The target was a bacterial DOMON-like domain-containing protein: MCFDYFLNADLPRLLIPALTVSAAKDNLWERSCFEAFIAVEGEKAYHEYNFSPSRQWAMYAFADYRERVAWQTSQSPTIKRQQKDTQLSISVTLPAACLPANPEKKNVQVGVSAVIETRDGDLSYWALKHPSHRPDFHHRESFTLSIKPFNRVML

The starting design was a 63-residue minibinder: DPDDDLEELDDAIEEAKRLGLTVRVIVIDPDEDDPDGVQVRTVRLPPAPYRYRWKGPGRRDLR

Computed backbone of the complex, before any changes:
């Protein structure tokens, strides 16, 4: 699964993490950060992914709303960054091994979001939907993109 | 009129600087060479509602 984030802004007014060696890191959301959430339809469980403009990343599994569980995989996201004029672009390739298990090949629900920090210290929160009076990217109502399983039966 | 050209350029620059976020999600069937083995979702993300403003000392409880 691939995610392309296109941020249009007066980029010098933003705090964008500097490029570094691609690696796992926690608490990336404390700075400008792009995020994805993936859940199998009908399941309370989900994964959270953080993708930094630095090319650092994090992946977490949850059994239910904010109930983190142990999970790991040998695969990792690949993050590419491009900046041109007033656009910052982040392209992420997320290997299949990083996705939630979907043995019954159900629909997959996807949430996408971001936190954008300015040099003034202001934070803006971006998501498919804002279901509460404050930003809450883990809210299942924000997972509004539906991905159907590929049909492998000849019709 | 060169003044009209400068105004059109200024308008394009201001529009390009407007804070906006678009996300494209692409899913490719690894076992299929068929173009129908691709799903794409492209969406412009809204910011949190204008009436909401984060004012607390902590970063947030989103994590």
């Amino acid at each position: 699964m691939c995610f392309d984030y296109f941020l249009n802004a007066d980029l010098p007014r933003l705090l964008i993490p500097a490029l570094t060696v691609s690696a796992a890191k926690d608490n990336l959301w404390e700075r400008s950060c792009f995020e994805a959430f993936i859940a199998v339809e009908g399941e309370k469980a989900y994964h959270e992914y953080n993708f930094s403009p630095s090319r650092q990343w994090a992946m977490y599994a949850f059994a239910d709303y904010r109930e983190r569980v142990a999970w790991q995989t040998s695969q990792s996201p690949t993050i590419k960054r491009q900046q041109k004029d007033t656009q910052l672009s982040i392209s992420v390739t997320l290997p299949a091994a990083c996705l939630p298990a979907n043995p019954e090949k159900k629909n997959v629900q996807v949430g996408v979001s971001a936190v954008i920090e300015t040099r003034d210290g202001d934070l803006s929160y971006w998501a498919l939907k804002h279901p509460s009076h404050r930003p809450d990217f883990h809210h299942r109502e924000s997972f509004t993109l539906s991905i159907k399983p590929f049909n492998r039966v000849m019709l | 009129d060169p003044d009209d050209d400068l105004e059109e350029l200024d308008d394009a620059i201001e529009e390009a600087k407007r804070l906006g976020l678009t996300v494209r999600v692409i899913v490719i069937d690894p076992d299929e060479d068929d173009p129908d083995g691709v799903q794409v979702r492209t969406v412009r993300l809204p910011p949190a509602p204008y009436r909401y403003r984060w004012k607390g000392p902590g970063r947030r409880d989103l994590r």

At the site, the binder's second strand paired with the target's N-terminal strand, while a binder loop lay along target Tyr125 to His130. The binder's tail reached target Trp29, Glu35 and Glu48.

All structures and binding changes here were computational predictions, not observations. Each mutant was built on the running best, initially the starting design, and its mutations were kept only if it took over that role.

## Mutant 1

With K17A+R18T+L21V, predicted binding came out about equal to the running best. Binder Leu21 had packed against target Leu7, Phe34 and Trp126; the shorter valine kept Trp126 and added Ala114, apparently an adequate hydrophobic substitute. Binder positions 17 and 18 hardly engaged the target.

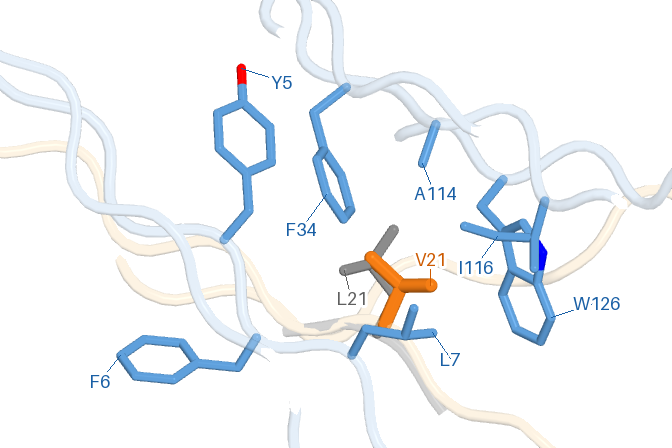
L21V near target Leu7, Phe34, Ala114 and Trp126, with the old side chain gray, the new one orange and target residues blue. In every panel, a dashed line is a polar contact in that particular model; a bond that most other predictions lack is treated as absent in the text.

## Mutant 2

With L45N+R59Q+R60Q, the binder's modelled hold was essentially unchanged. Binder Leu45 had nestled among target Val112, Ser113, Trp126, Ala127 and Leu128, whereas polar asparagine only grazed Trp126. Neither glutamine retained its arginine's contact. These losses did not explain the tie.

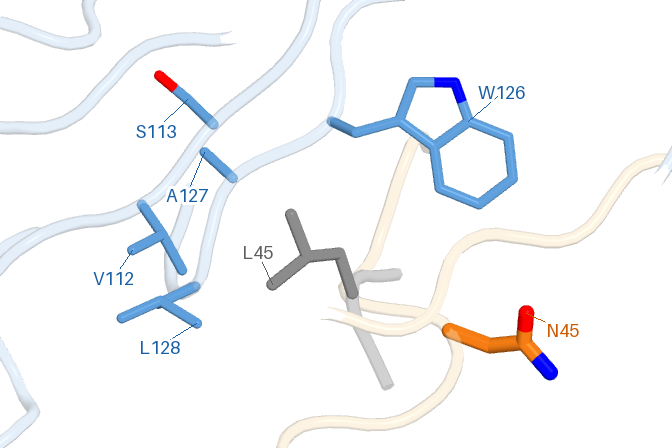
L45N beside target Val112, Ser113 and Trp126 to Leu128.

## Mutant 3

Versus the running best, A16V+R60L+R63L was predicted to bind about equally well. Replacing binder Arg63 removed salt bridges to target Glu35 and Glu48, and both new leucines lost their predecessors' packing on target Trp29. New contacts, including binder Val16 against target Trp126, may have compensated.

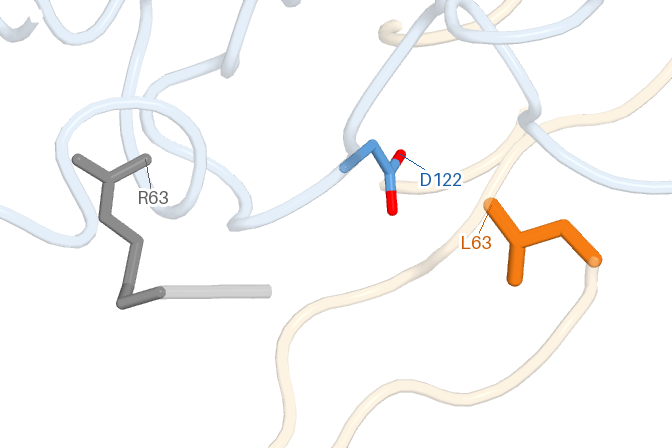
R63L near target Asp122, with the old binder laid onto the new pose.

## Mutant 4

The A16Q+R18L mutant engaged the target about as strongly as the running best did in the model. In the binder's helix, Gln16 reached target Trp126, which alanine had not, while Leu18 stayed peripheral, as arginine had been.

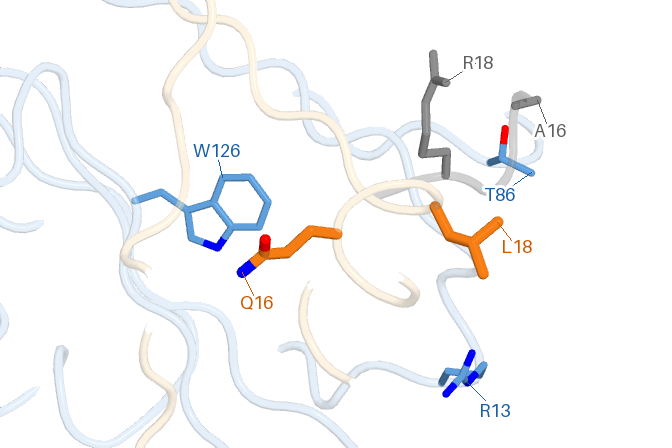
A16Q+R18L with target Arg13, Thr86 and Trp126.

## Mutant 5

Predicted engagement by D29I+Y50H intensified, making it the running best. Binder Asp29 had touched only target Phe150; isoleucine also packed against Met1 and Ile147. A hydrocarbon side chain plausibly suited this greasy patch better than a carboxylate. Binder position 50 made no steady contact either way, but neither mutation was tested alone. The pose also shifted, moving the strand pairing by two residues.

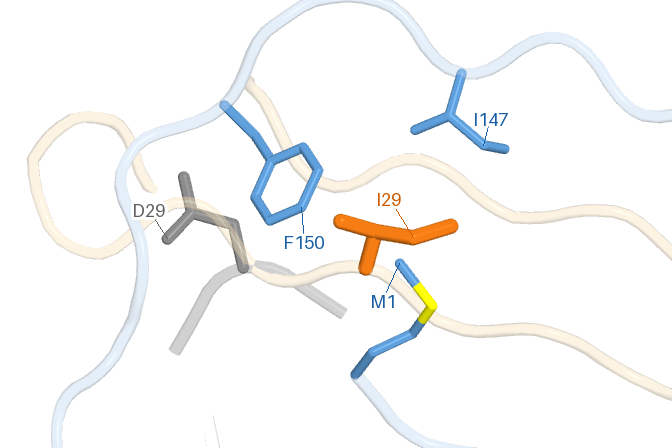
D29I among target Met1, Ile147 and Phe150, with the old binder laid onto the new pose.

## Mutant 6

With D3S+R53Y, computed binding roughly matched the running best. Binder Arg53 had formed a salt bridge with target Asp122 and a hydrogen bond to the Asp120 backbone; tyrosine instead rested on Gly121, suggesting the charge was dispensable. Binder Ser3 lost only a glancing contact.

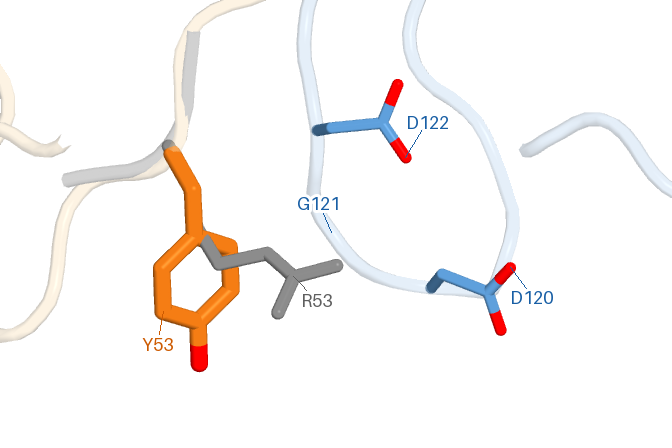
R53Y beside target Asp120, Gly121 and Asp122.

## Mutant 7

With L9E+L45E+R59Q, the predicted hold loosened drastically, and no reliable pose emerged. Binder Leu9 had touched target Asp122, Leu45 had occupied the largely nonpolar patch by target Trp126, and Arg59 had paired with target Glu117. Charge repulsion, carboxylate burial or the lost salt bridge could each have contributed.

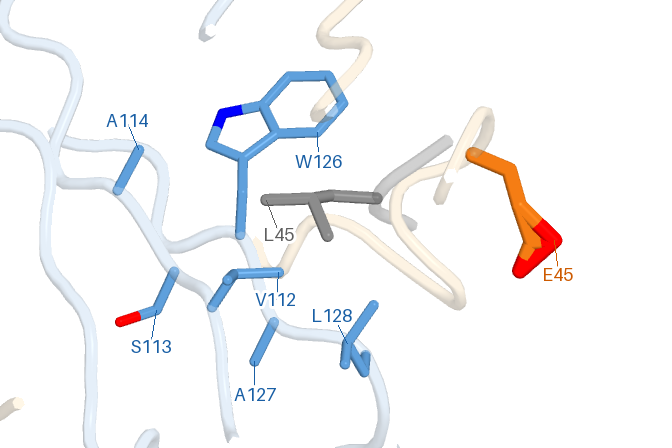
L45E with target Val112 to Ala114 and Trp126 to Leu128.

## Mutant 8

Versus the running best, L19K+I28D+L45G was predicted to bind far worse, with no dependable pose. Lysine brought positive charge where binder Leu19 had touched target Arg13. Aspartate, a poor strand former, replaced binder Ile28, which had paired with target Cys2, and glycine removed the Leu45 side chain. Their effects could not be separated.

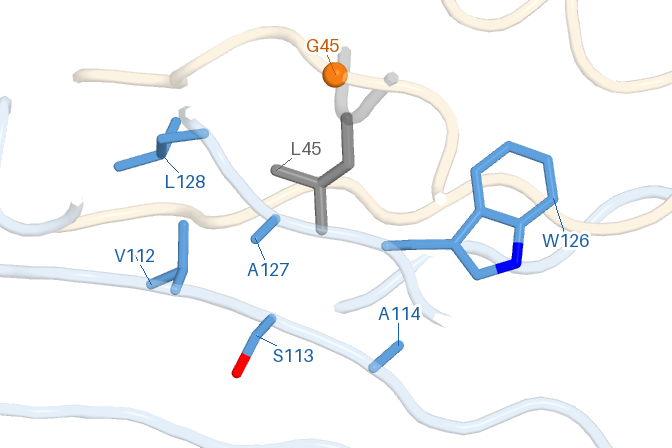
L45G near target Val112, Trp126 and Leu128, with the mutant laid onto the earlier design's pose.

## Mutant 9

In the model, R24Q+V25Y+I26H engaged the target far less strongly than the running best did. Binder Gln24 and His26 kept their backbone bonds, and Tyr25 added target Phe3 and Leu145 to valine's contacts. Further along, however, binder Val27 lost its packing and Ile28 its bond to target Cys2. The bulky ring may have pried the strands apart.

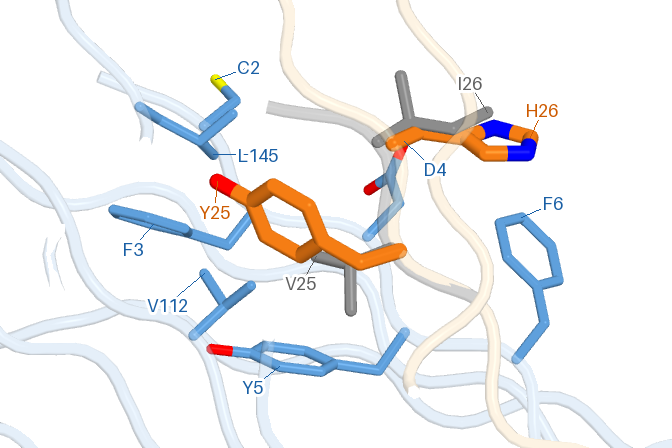
V25Y+I26H against target Cys2 to Phe6, Val112 and Leu145.

## Mutant 10

Computed engagement by I28V+L45A+Y52L waned sharply, and the pose shifted. Binder Val28 lost the backbone bond to target Cys2, and Ala45 kept only target Ala127 of leucine's partners. Binder Leu52 still packed against target Tyr125 and Pro135 but lost its backbone bond to Leu123. Three separate attachments had thinned together.

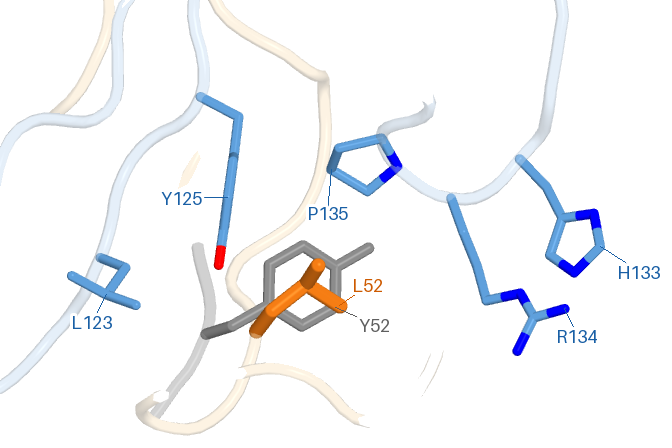
Y52L near target Leu123, Tyr125 and Pro135.

## Mutant 11

With E32R+P46I, predicted binding came out level with the running best. Binder Ile46 preserved proline's backbone hydrogen bonds to target Ala127 and His130, which needed no particular side chain. Binder Arg32 kept glutamate's contact with target Val153 and added a backbone bond to Asn151.

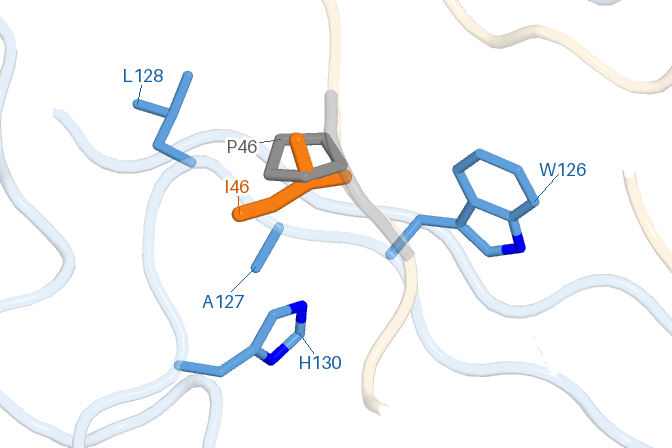
P46I beside target Ala127, Leu128 and His130.

## Mutant 12

With V43G+P46T+L62E, the modelled hold stayed about the same. Binder Thr46 retained both backbone bonds, Gly43 only brushed target Leu128, and Glu62 abandoned leucine's packing on target Tyr125, Arg134 and Pro135. Binder Trp54 gained contacts with target Trp29 and Glu30, possibly offsetting this.

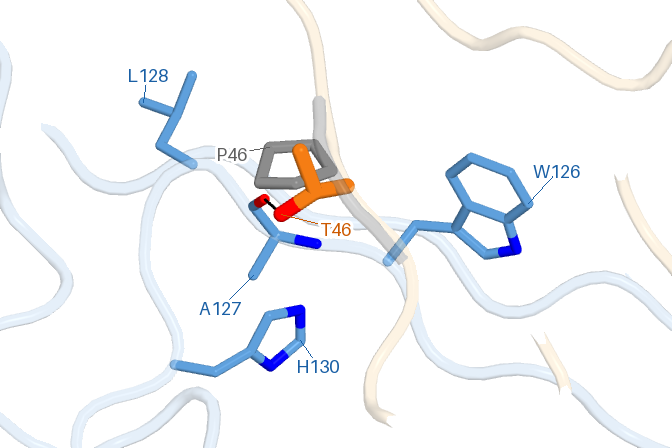
P46T alongside target Trp126 to Leu128 and His130.

## Mutant 13

Versus the running best, V27P+R41Y+P46E was expected to bind worse, in a shifted pose. Binder Pro27 traded valine's packing on target Met1 and Phe3 for Ile147, and proline, lacking a backbone NH, may have disturbed the strand. Binder Tyr41 lost arginine's hydrogen bond to target Ser146, while Glu46 kept its backbone bonds.

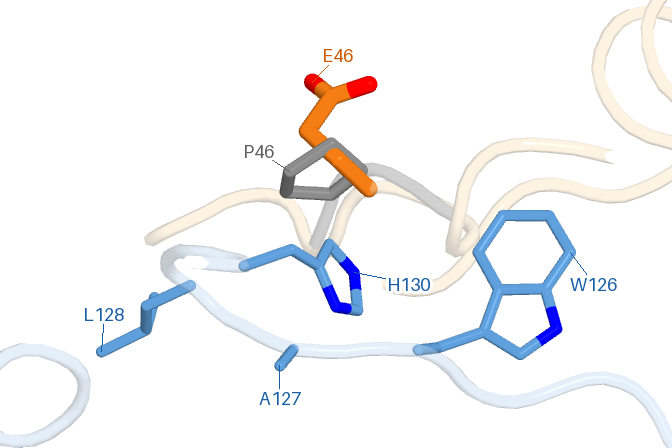
P46E near target Ala127, Leu128 and His130.

## Mutant 14

The D10P+I13P+E32D mutant was predicted to engage the target more strongly than the running best did, and replaced it. Binder Glu32 had touched target Val153; the shorter aspartate packed against Phe150 and Asn151 and hydrogen-bonded to the Asn151 backbone. Binder Pro30 gained packing nearby. Positions 10 and 13 made no steady target contact before or after, though the prolines might have reshaped the binder, so credit remained uncertain.

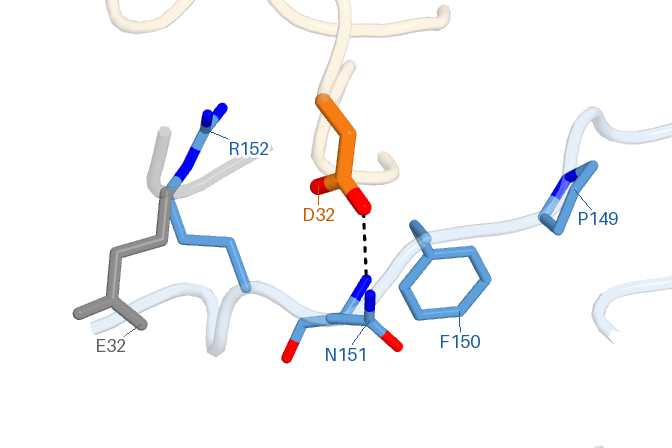
E32D beside target Pro149 to Arg152, with the old binder laid onto the new pose.

## Mutant 15

Modelled engagement by L9Y+L21V+P46V persisted essentially unchanged. Binder Val21 gave up target Leu7 and Ile116 but kept Ala9 and Trp126, again apparently enough. Binder Val46 preserved the backbone bonds, and Tyr9 lost only a faint contact with target Asp122.

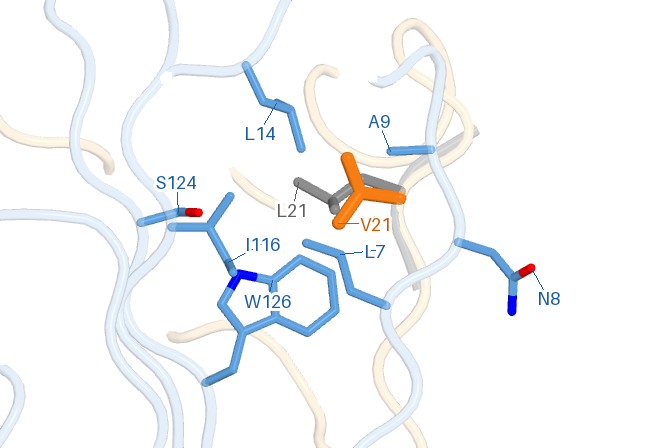
L21V with target Leu7, Ala9, Ile116 and Trp126.

## Mutant 16

With I28M+P47W, predicted binding came out much weaker than for the running best. Binder Met28 kept the backbone bond to target Cys2, but Trp47 only skimmed target Trp126, where proline had packed. Losing proline's rigidity or isoleucine's strand preference might have mattered; the modest contact changes did not explain so large a drop.

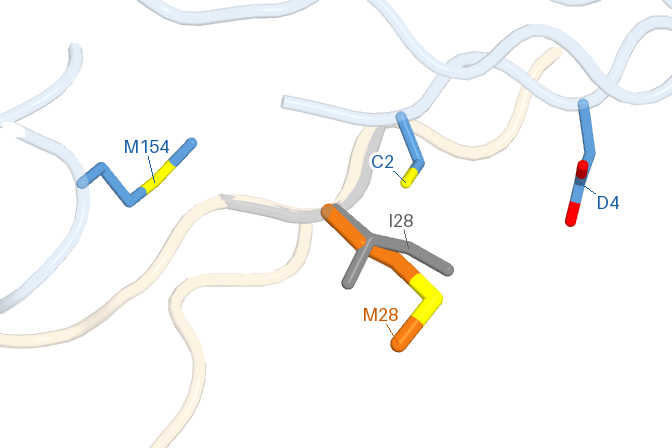
I28M near target Cys2, Asp4 and Met154.

## Mutant 17

With L19E+I29F+P47F, the computed hold loosened greatly. Binder Glu19 lost leucine's packing on target Arg13 and its backbone bond to Asp10, whose charge may have repelled it. Binder Phe29 added target Phe3 and Val110 to isoleucine's partners, and Phe47 still met target Trp126. Extra aromatic contact did not rescue this combination.

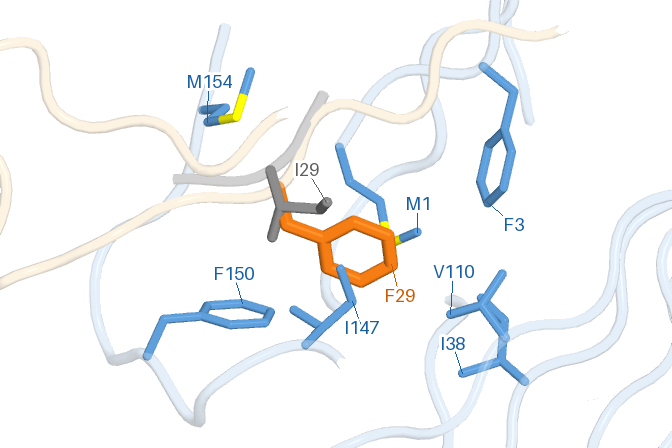
I29F among target Met1, Phe3, Val110, Ile147 and Phe150.

## Mutant 18

Versus the running best, I29P+R44E was predicted to bind about equally well. Binder Pro29 lost target Met1 but kept Ile147 and Phe150, suggesting that a compact nonpolar residue sufficed. Binder position 44 made no steady target contact with either charge.

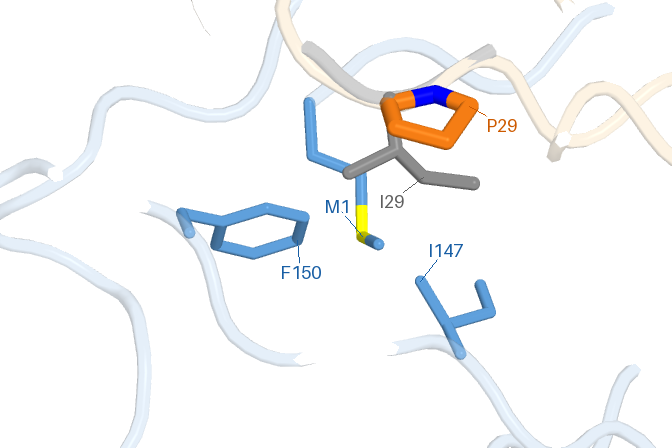
I29P beside target Met1, Ile147 and Phe150.

## The final design

Mutant 14 was the overall best, carrying D10P+I13P+D29I+E32D+Y50H. It had a confidently modelled interface and was predicted to bind far better than the starting design.

Its sequence was: DPDDDLEELPDAPEEAKRLGLTVRVIVIIPDDDDPDGVQVRTVRLPPAPHRYRWKGPGRRDLR

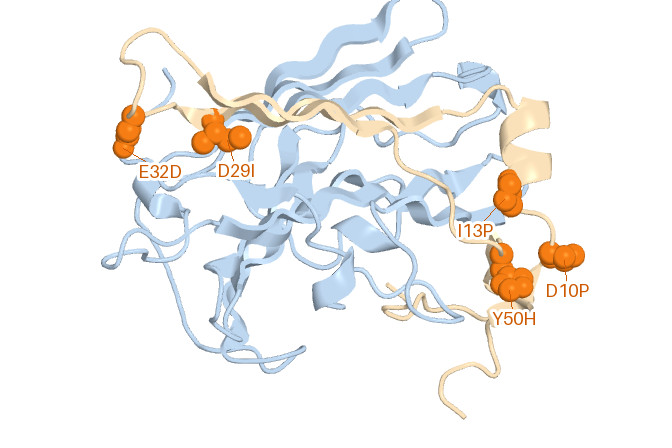
The final complex, with the target pale blue, the binder pale orange and side chains differing from the start as orange spheres.

## What this target wanted

The predictions favored a binder strand paired with target Cys2 to Asn8 through positions 22, 24, 26 and 28, with β-branched residues at 25 to 28. They favored a compact nonpolar side chain at binder position 29, against target Ile147 and Phe150, and Asp32 beside target Asn151, although neither was tested alone.

Around target Trp126, they favored leucine or valine at binder position 21, Pro47 and Leu45, with Leu19 nearby against target Arg13. Asparagine at 45 was tolerated in the starting design, but mutants with glutamate, glycine or alanine there fared far worse. Binder position 46 contributed mainly backbone bonds and accepted isoleucine, threonine or valine. The salt bridges of binder Arg53 and Arg63 appeared replaceable.

Changes to avoid included charge at binder position 19, a bulky ring at 25 or 47, proline at 27 and replacement of Ile28. Each came with other mutations, so these warnings applied most firmly to the combinations tried.